# Point mutations in a minibinder against F420-dependent NADP oxidoreductase

A phenylalanine beside the N-terminal methionine marked one end of the binding site on the target, a bacterial coenzyme F420-dependent NADP oxidoreductase. It lay in a loop next to a largely nonpolar helical surface, which a 93-residue minibinder faced with its fourth and fifth helices. Binding was never measured; all structures and outcomes described here were computed predictions.

Target sequence: MFKSFNAQGAENLARPGYGDVRATNFFCGDDEAGKSVVKQLVEDVGFDAVDAGPLKNARLLEPMMLLWIACAKSCRTRDIAFRLLRR

Starting binder sequence: MSELAKKILEIFRDLANNPKKATDEKSLEEYKKELRELLKDENLSSEKKFIIEFALQFLDVVEEIAKNGLLNEEQFAFFDRFYKAFERVFERI

Co-folded model of the target and the binder:
């Protein structure tokens, strides 16, 4: 079992690109072989795929969805996404 | 190509060719029921279980997008992206 697609609005599944940057999709799960498959699927559908660790971390993604909703209201648009920046 | 691969690819090809099915609650539920039946196979590899679960989570999101009126002409590209993603994964396992 794994969790994906829970940290931001469903609009980003339809259109994950933001110019030259892909929105980040966080996924978590306890099975490393299964997560390797999920990572590839998430990348192939157009996201920046980030492994958020064990399945218990799914409880962190739900508050991120709430934050996304608050930001959508503040920005007056649902065309927003999170990106994990890496140096 | 396995029977699981054929079933999943048929679902996404059907949605790509008939995007109005994404707004048809009965059609989506039938696809989900088929995937849930496949998930009952006790001999599934971990990878295959995750592929079926991914497809189920995707169909839940499709239903959400359709109910909110967010499907449009871009929907062929949307379903085509997922079809190709599943095709590539099945080539590797």
């Amino acid at each position: 079992m794994f969790k994906s697609f829970n940290a931001q609005g469903a609009e980003n599944l339809a259109r994950p690109g933001y110019g030259d940057v892909r929105a980040t999709n966080f996924f978590c799960g306890d099975d490393e072989a299964g997560k390797s498959v999920v990572k590839q699927l998430v990348e192939d559908v157009g996201f920046d795929a980030v492994d958020a660790g064990p399945l218990k971390n799914a409880r962190l993604l739900e508050p991120m969805m709430l934050l996304w909703i608050a930001c959508a209201k503040s920005c007056r648009t649902r065309d927003i996404a999170f990106r994990l920046l890496r140096r | 190509m396995s029977e699981l691969a054929k079933k999943i690819l048929e679902i996404f090809r059907d949605l790509a060719n008939n995007p109005k099915k994404a707004t048809d609650e009965k059609s989506l539920e039938e696809y989900k029921k088929e995937l849930r039946e496949l998930l009952k196979d006790e001999n599934l590899s971990s990878e295959k279980k995750f592929i079926i679960e991914f497809a189920l989570q995707f169909l839940d999101v499709v239903e959400e997008i359709a109910k909110n009126g967010l499907l449009n002409e871009e929907q062929f590209a949307f379903f085509d992206r997922f079809y190709k993603a599943f095709e590539r994964v099945f080539e590797r396992i």

Each step made one mutation in the parent sequence, the best design up to that point. Residues belong to the binder unless identified as the target's.

## F to V at position 86

The V86 variant was predicted to bind about as well as the parent sequence and was not retained. In helix 5, F86 had rested against target L41, which the smaller valine scarcely reached. F50 also lost some contacts, yet the aromatic ring at position 86 appeared dispensable.

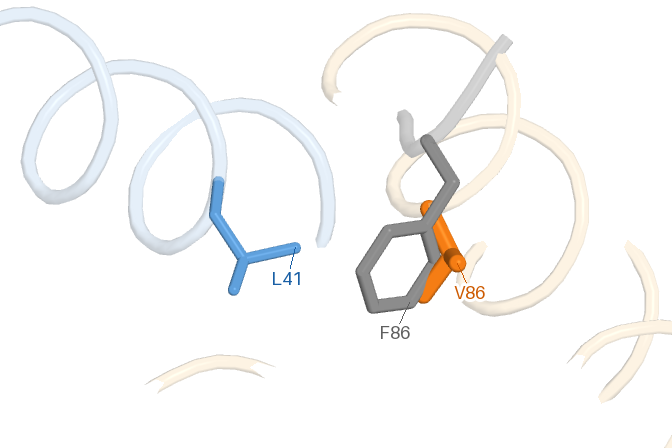
F to V at position 86 beside target L41, with the old side chain in gray, the new in orange and the target in blue. Throughout, dashed lines are the polar contacts of just the one model drawn; only those that persist from model to model count as bonds in the text.

## E to K at position 53

The K53 variant was compared with the parent sequence, and its modelled binding was judged worse. E53 in helix 4 had lain against target M1 and F2. Lysine found no stable partner, and Q57 lost its hydrogen bond to the backbone of target S4. A positive charge may be unwelcome so near the target's amino terminus.

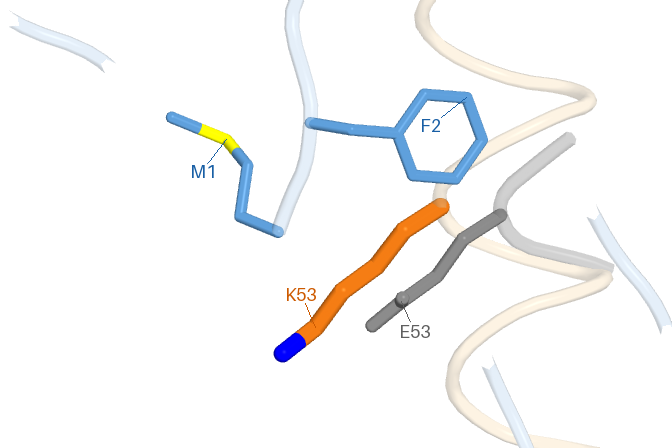
E to K at position 53, with target M1 and F2.

## R to Y at position 81

With tyrosine at position 81, the binder was predicted to underperform the parent sequence by a wide margin. From helix 5, R81 had hydrogen-bonded to the backbone of target L13, A14 and V45. A rigid ring probably could not bridge these sites, although the variant could not be placed reliably enough to tell.

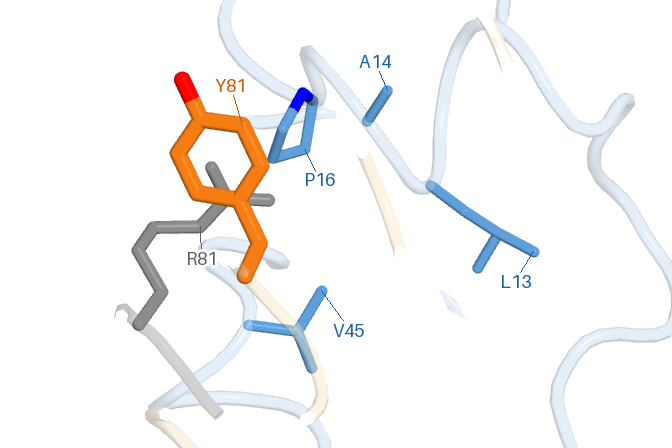
R to Y at position 81, with target L13, A14, P16 and V45.

## F to N at position 78

For the N78 variant, computed binding showed a loss relative to the parent sequence. F78 in helix 5 had covered target L13 and A14. Asparagine still touched A14 and hydrogen-bonded to its backbone but left L13, while E74 gained a salt bridge to target R15. These polar additions apparently did not make up for the lost nonpolar contact.

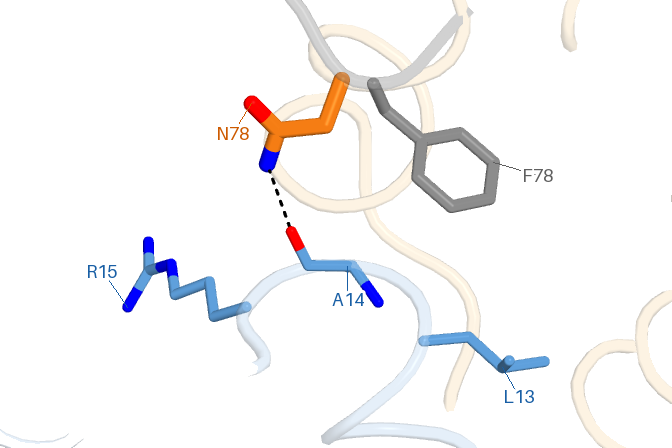
F to N at position 78, with target L13, A14 and R15.

## E to Q at position 53

The Q53 variant was essentially no different from the parent sequence in predicted binding, and glutamate stayed. Glutamine left target M1 and only grazed F2, and Q57 lost its hydrogen bonds to the backbone of the same loop. Tolerance of a neutral residue suggested that lysine had suffered more from its positive charge than from lost contacts.

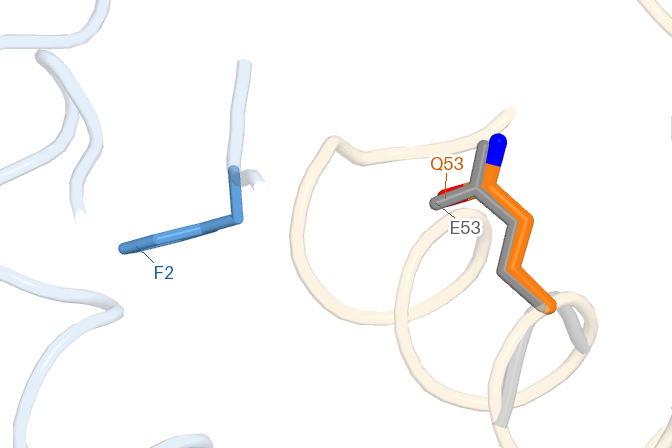
E to Q at position 53 near target F2, with the old binder laid onto the new pose.

## A to E at position 85

Set against the parent sequence, the E85 variant was judged far worse in modelled binding. A85 in helix 5 had sat directly against target D44, and no dependable arrangement of the complex emerged for the variant. Crowding and repulsion between carboxylates were both plausible causes.

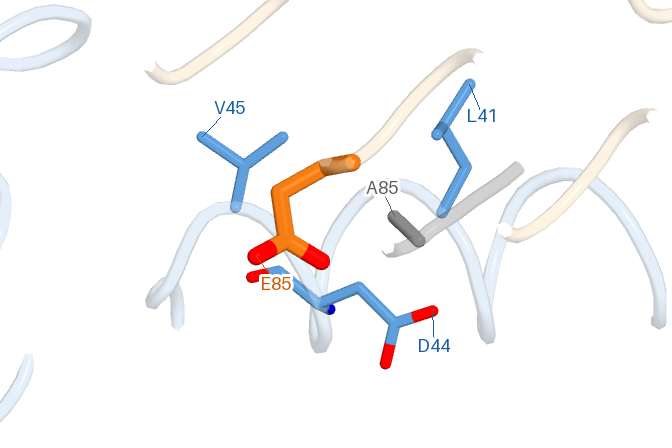
A to E at position 85, with target L41, D44 and V45.

## E to M at position 64

The binder carrying M64 underperformed the parent sequence in the prediction. Both side chains touched target A10 from helix 4. Elsewhere, F58 and F82 lost contact with target L13, and V61 with target A10. That loosening may have outweighed the gains, which included a hydrogen bond from E53 to the backbone of target M1.

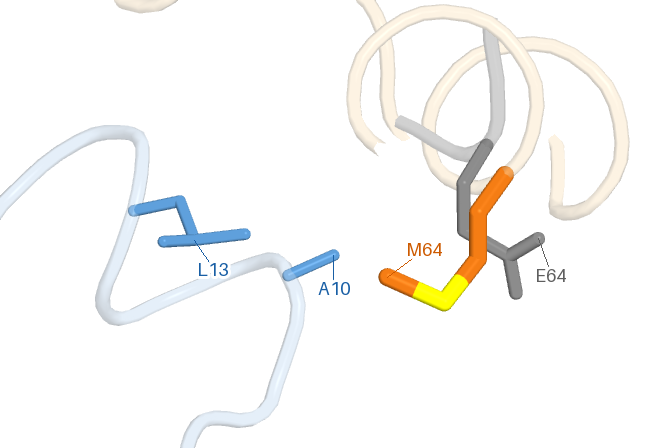
E to M at position 64, with target A10 and L13.

## R to L at position 81

Leucine at position 81 brought a predicted loss of binding relative to the parent sequence. Its side chain could form none of arginine's hydrogen bonds to the target backbone and only brushed target V45. A new salt bridge between E74 and target R15 apparently failed to compensate.

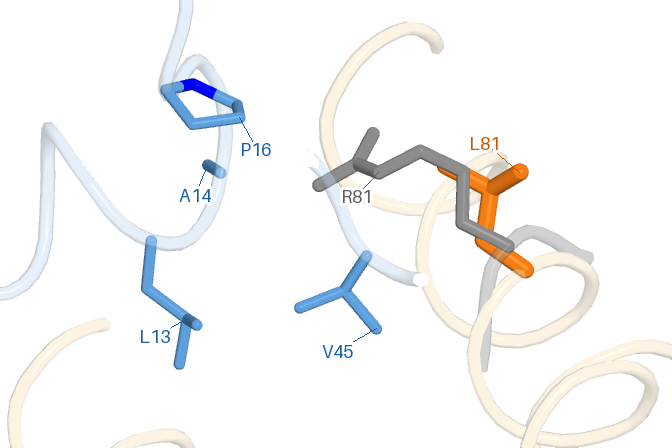
R to L at position 81, with target L13, A14, P16 and V45.

## I to T at position 51

The T51 variant was predicted to be a far stronger binder than the parent sequence and replaced it. I51 in helix 4 had leaned on target V37, which the smaller, more polar threonine hardly met. E53 gained a hydrogen bond to the backbone of target M1. Reduced bulk may have let the helix settle better, but the contacts did not explain so large a gain.

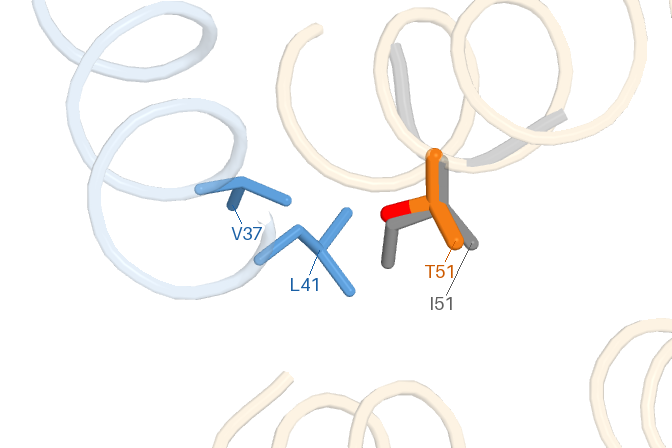
I to T at position 51, with target V37 and L41.

## R to N at position 81

The N81 variant was compared with the new parent sequence, and its computed binding was far worse. Asparagine kept the hydrogen bond to the backbone of target V45 but lost the one to target L13, along with packing against target P16 and V45. F58 and F82 also withdrew from target L13. Polarity without arginine's reach seemed insufficient.

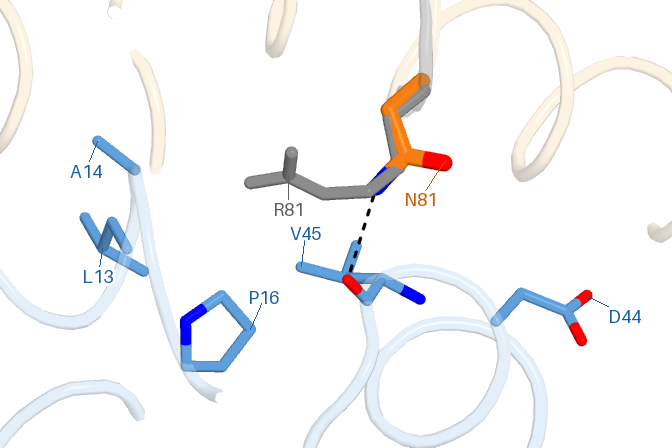
R to N at position 81, with target L13, A14, P16, D44 and V45.

## F to Y at position 50

With Y50, the binder was predicted to outperform the parent sequence, and the mutation was carried forward. This helix 4 ring stayed among target M1, F2, D31, G34 and V38, and now also reached target K35. The added hydroxyl allowed hydrogen bonds to the backbone of target M1 and D31, probably anchoring both loops without sacrificing aromatic packing.

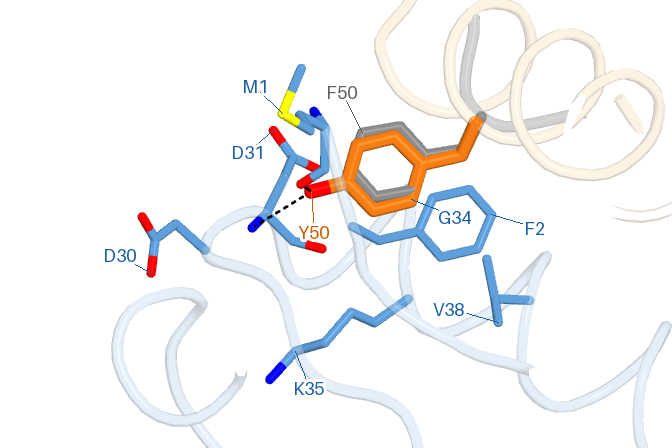
F to Y at position 50, with target M1, F2, D30, D31, G34, K35 and V38.

## E to M at position 53

Modelled binding of the M53 variant was on a par with the parent sequence, which was left unchanged. Methionine preserved the packing against target M1 and F2 but not the hydrogen bond to M1, and Y50 lost its bond to target D31. Once more, a negative charge at position 53 seemed unnecessary.

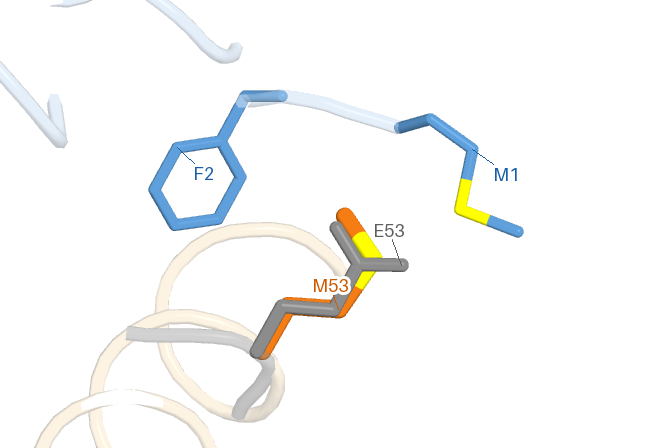
E to M at position 53, with target M1 and F2.

## V to Y at position 89

The Y89 variant was expected to bind much like the parent sequence and was not adopted. From helix 5, tyrosine met the same target residues as valine: V37, Q40 and L41. Contacts elsewhere were both gained and lost, so the site appeared to accommodate extra bulk without rewarding it.

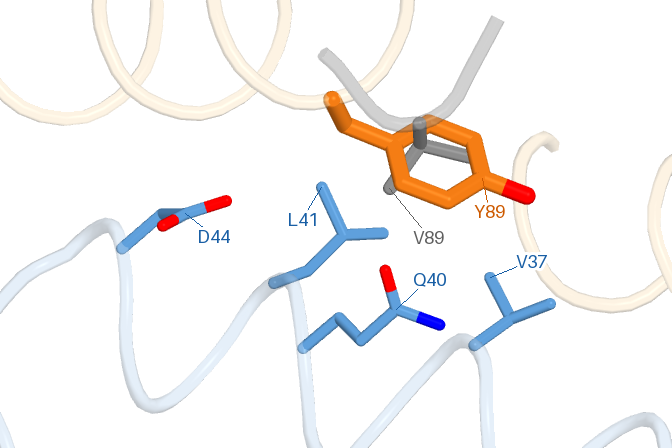
V to Y at position 89, with target V37, Q40, L41 and D44.

## F to A at position 12

The A12 variant was judged equivalent to the parent sequence in computed binding, and F12 stayed. Position 12 lay in the binder's first helix, where neither side chain made lasting contact with the target. Some packing around target A10 and L13 disappeared at no evident cost, which cast doubt on similar losses as the explanation for M64.

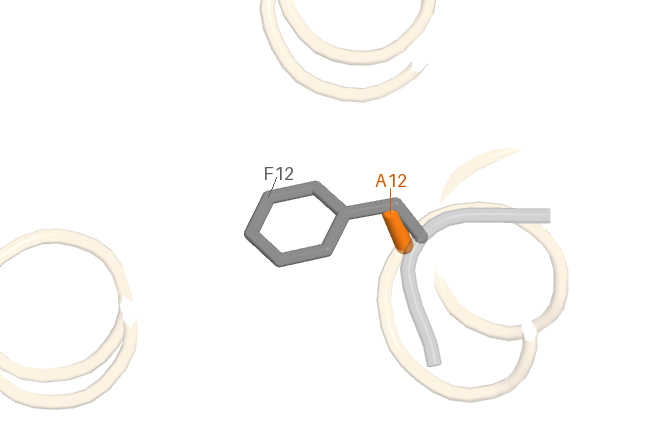
F to A at position 12, with no target residue close enough to be drawn.

## R to K at position 92

The binder with K92 performed like the parent sequence in the prediction and was set aside. Lysine in helix 5 hydrogen-bonded to target Q40 as arginine had, suggesting that either long donor would serve.

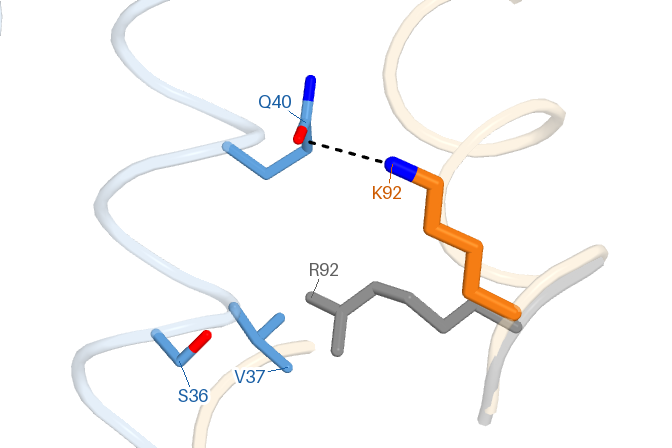
R to K at position 92, with target S36, V37 and Q40.

## R to K at position 88

For the K88 variant, the predicted result was parity in binding with the parent sequence, so arginine remained. Both residues formed a salt bridge from helix 5 to target D44. The pairing apparently did not depend on which basic group supplied the charge.

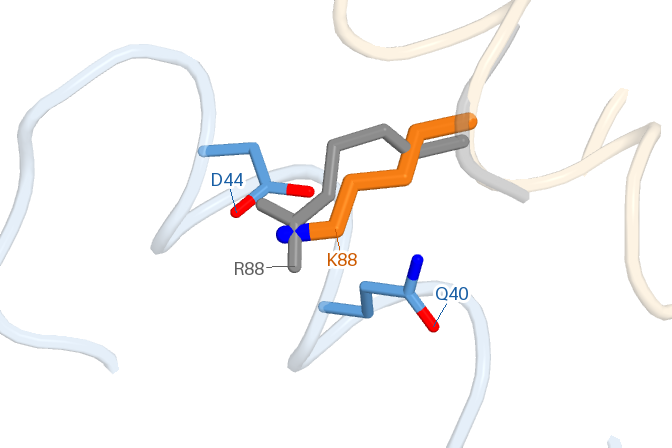
R to K at position 88, with target Q40 and D44.

## F to M at position 78

The M78 variant was modelled as a stronger binder than the parent sequence and took its place. Methionine lay against target L13 and A14 just as phenylalanine had, so the contacts alone did not account for the gain. A flexible nonpolar chain may fit this patch more closely than a ring, while keeping the coverage that asparagine had lost.

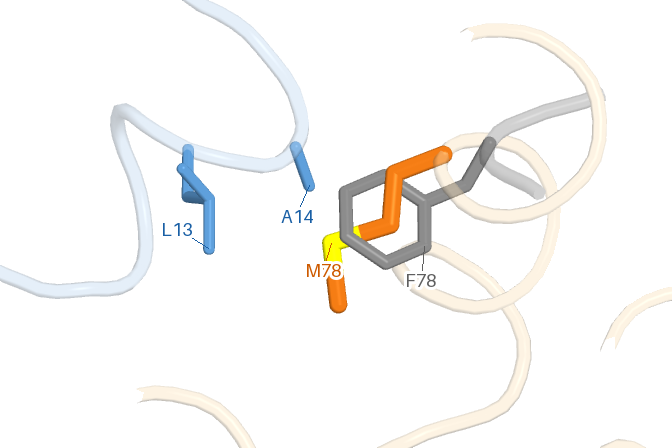
F to M at position 78, with target L13 and A14.

## Y to F at position 50

The F50 variant was weighed against the parent sequence, and its predicted binding was judged worse. Phenylalanine kept all of tyrosine's packing partners but lost the hydrogen bonds to the backbone of target M1 and D31; E53 also lost its bond to target M1. This step removed only the hydroxyl, supporting that group as the source of tyrosine's advantage. Y50 was retained.

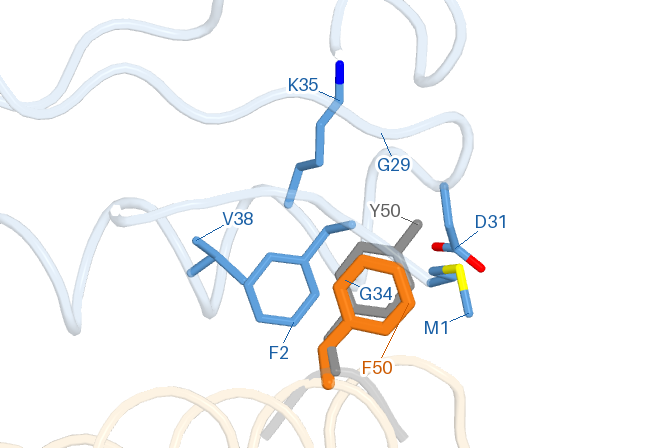
Y to F at position 50, with target M1, F2, G29, D31, G34, K35 and V38.

## R to K at position 92, alongside M78

Assessed with M78 in place, the K92 binder was again predicted to perform like the parent sequence. Lysine kept the hydrogen bond to target Q40 and also rested against that residue, with no evident benefit. R92 stayed.

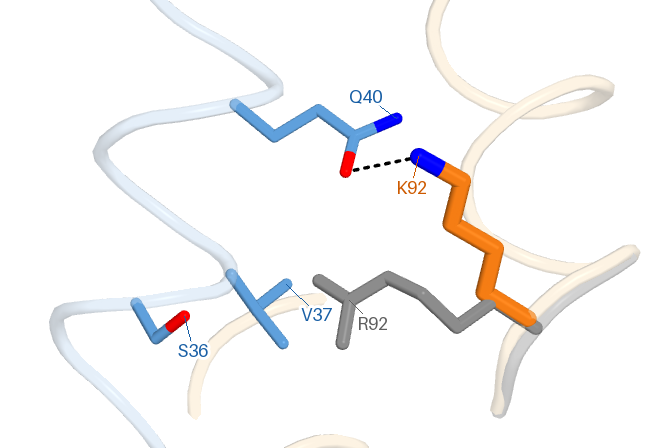
R to K at position 92, with target S36, V37 and Q40.

## The combined mutations at positions 50, 51 and 78

The best design combined F to Y at position 50, I to T at position 51 and F to M at position 78. It was predicted to bind far better than the starting binder, and its interface was modelled with confidence.

Final binder sequence: MSELAKKILEIFRDLANNPKKATDEKSLEEYKKELRELLKDENLSSEKKYTIEFALQFLDVVEEIAKNGLLNEEQFAMFDRFYKAFERVFERI

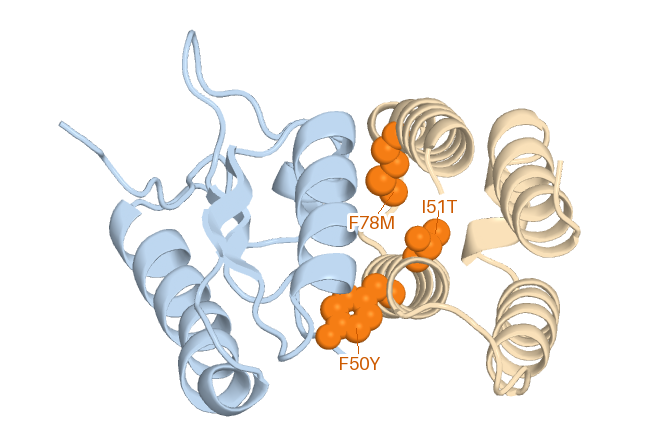
The whole final complex, with the target in pale blue, the binder in pale orange and the mutated side chains Y50, T51 and M78 as orange spheres.

## What the predictions favored

On helix 4, the predictions favored tyrosine at position 50, where the ring packed between target F2 and V38 and the hydroxyl reached loop backbone. Threonine was strongly preferred to isoleucine at position 51, for uncertain reasons. F54, F58 and V61 lined the nonpolar surface, joined by F82 from helix 5, and Q57 bonded to the target's N-terminal loop, although none of these was mutated.

On helix 5, the predictions favored flexible, nonpolar methionine at position 78 and a long hydrogen-bond donor, arginine, at position 81 to span the backbone from target L13 to V45. Opposite target D44, a small alanine suited position 85, and either basic residue suited position 88. Positions 86, 89 and 92 tolerated the replacements tried, and position 53 accepted acidic or neutral side chains.

The changes to avoid, as modelled, were replacing R81 and placing glutamate at position 85 above all, followed by lysine at 53, methionine at 64, asparagine at 78 and removal of the Y50 hydroxyl.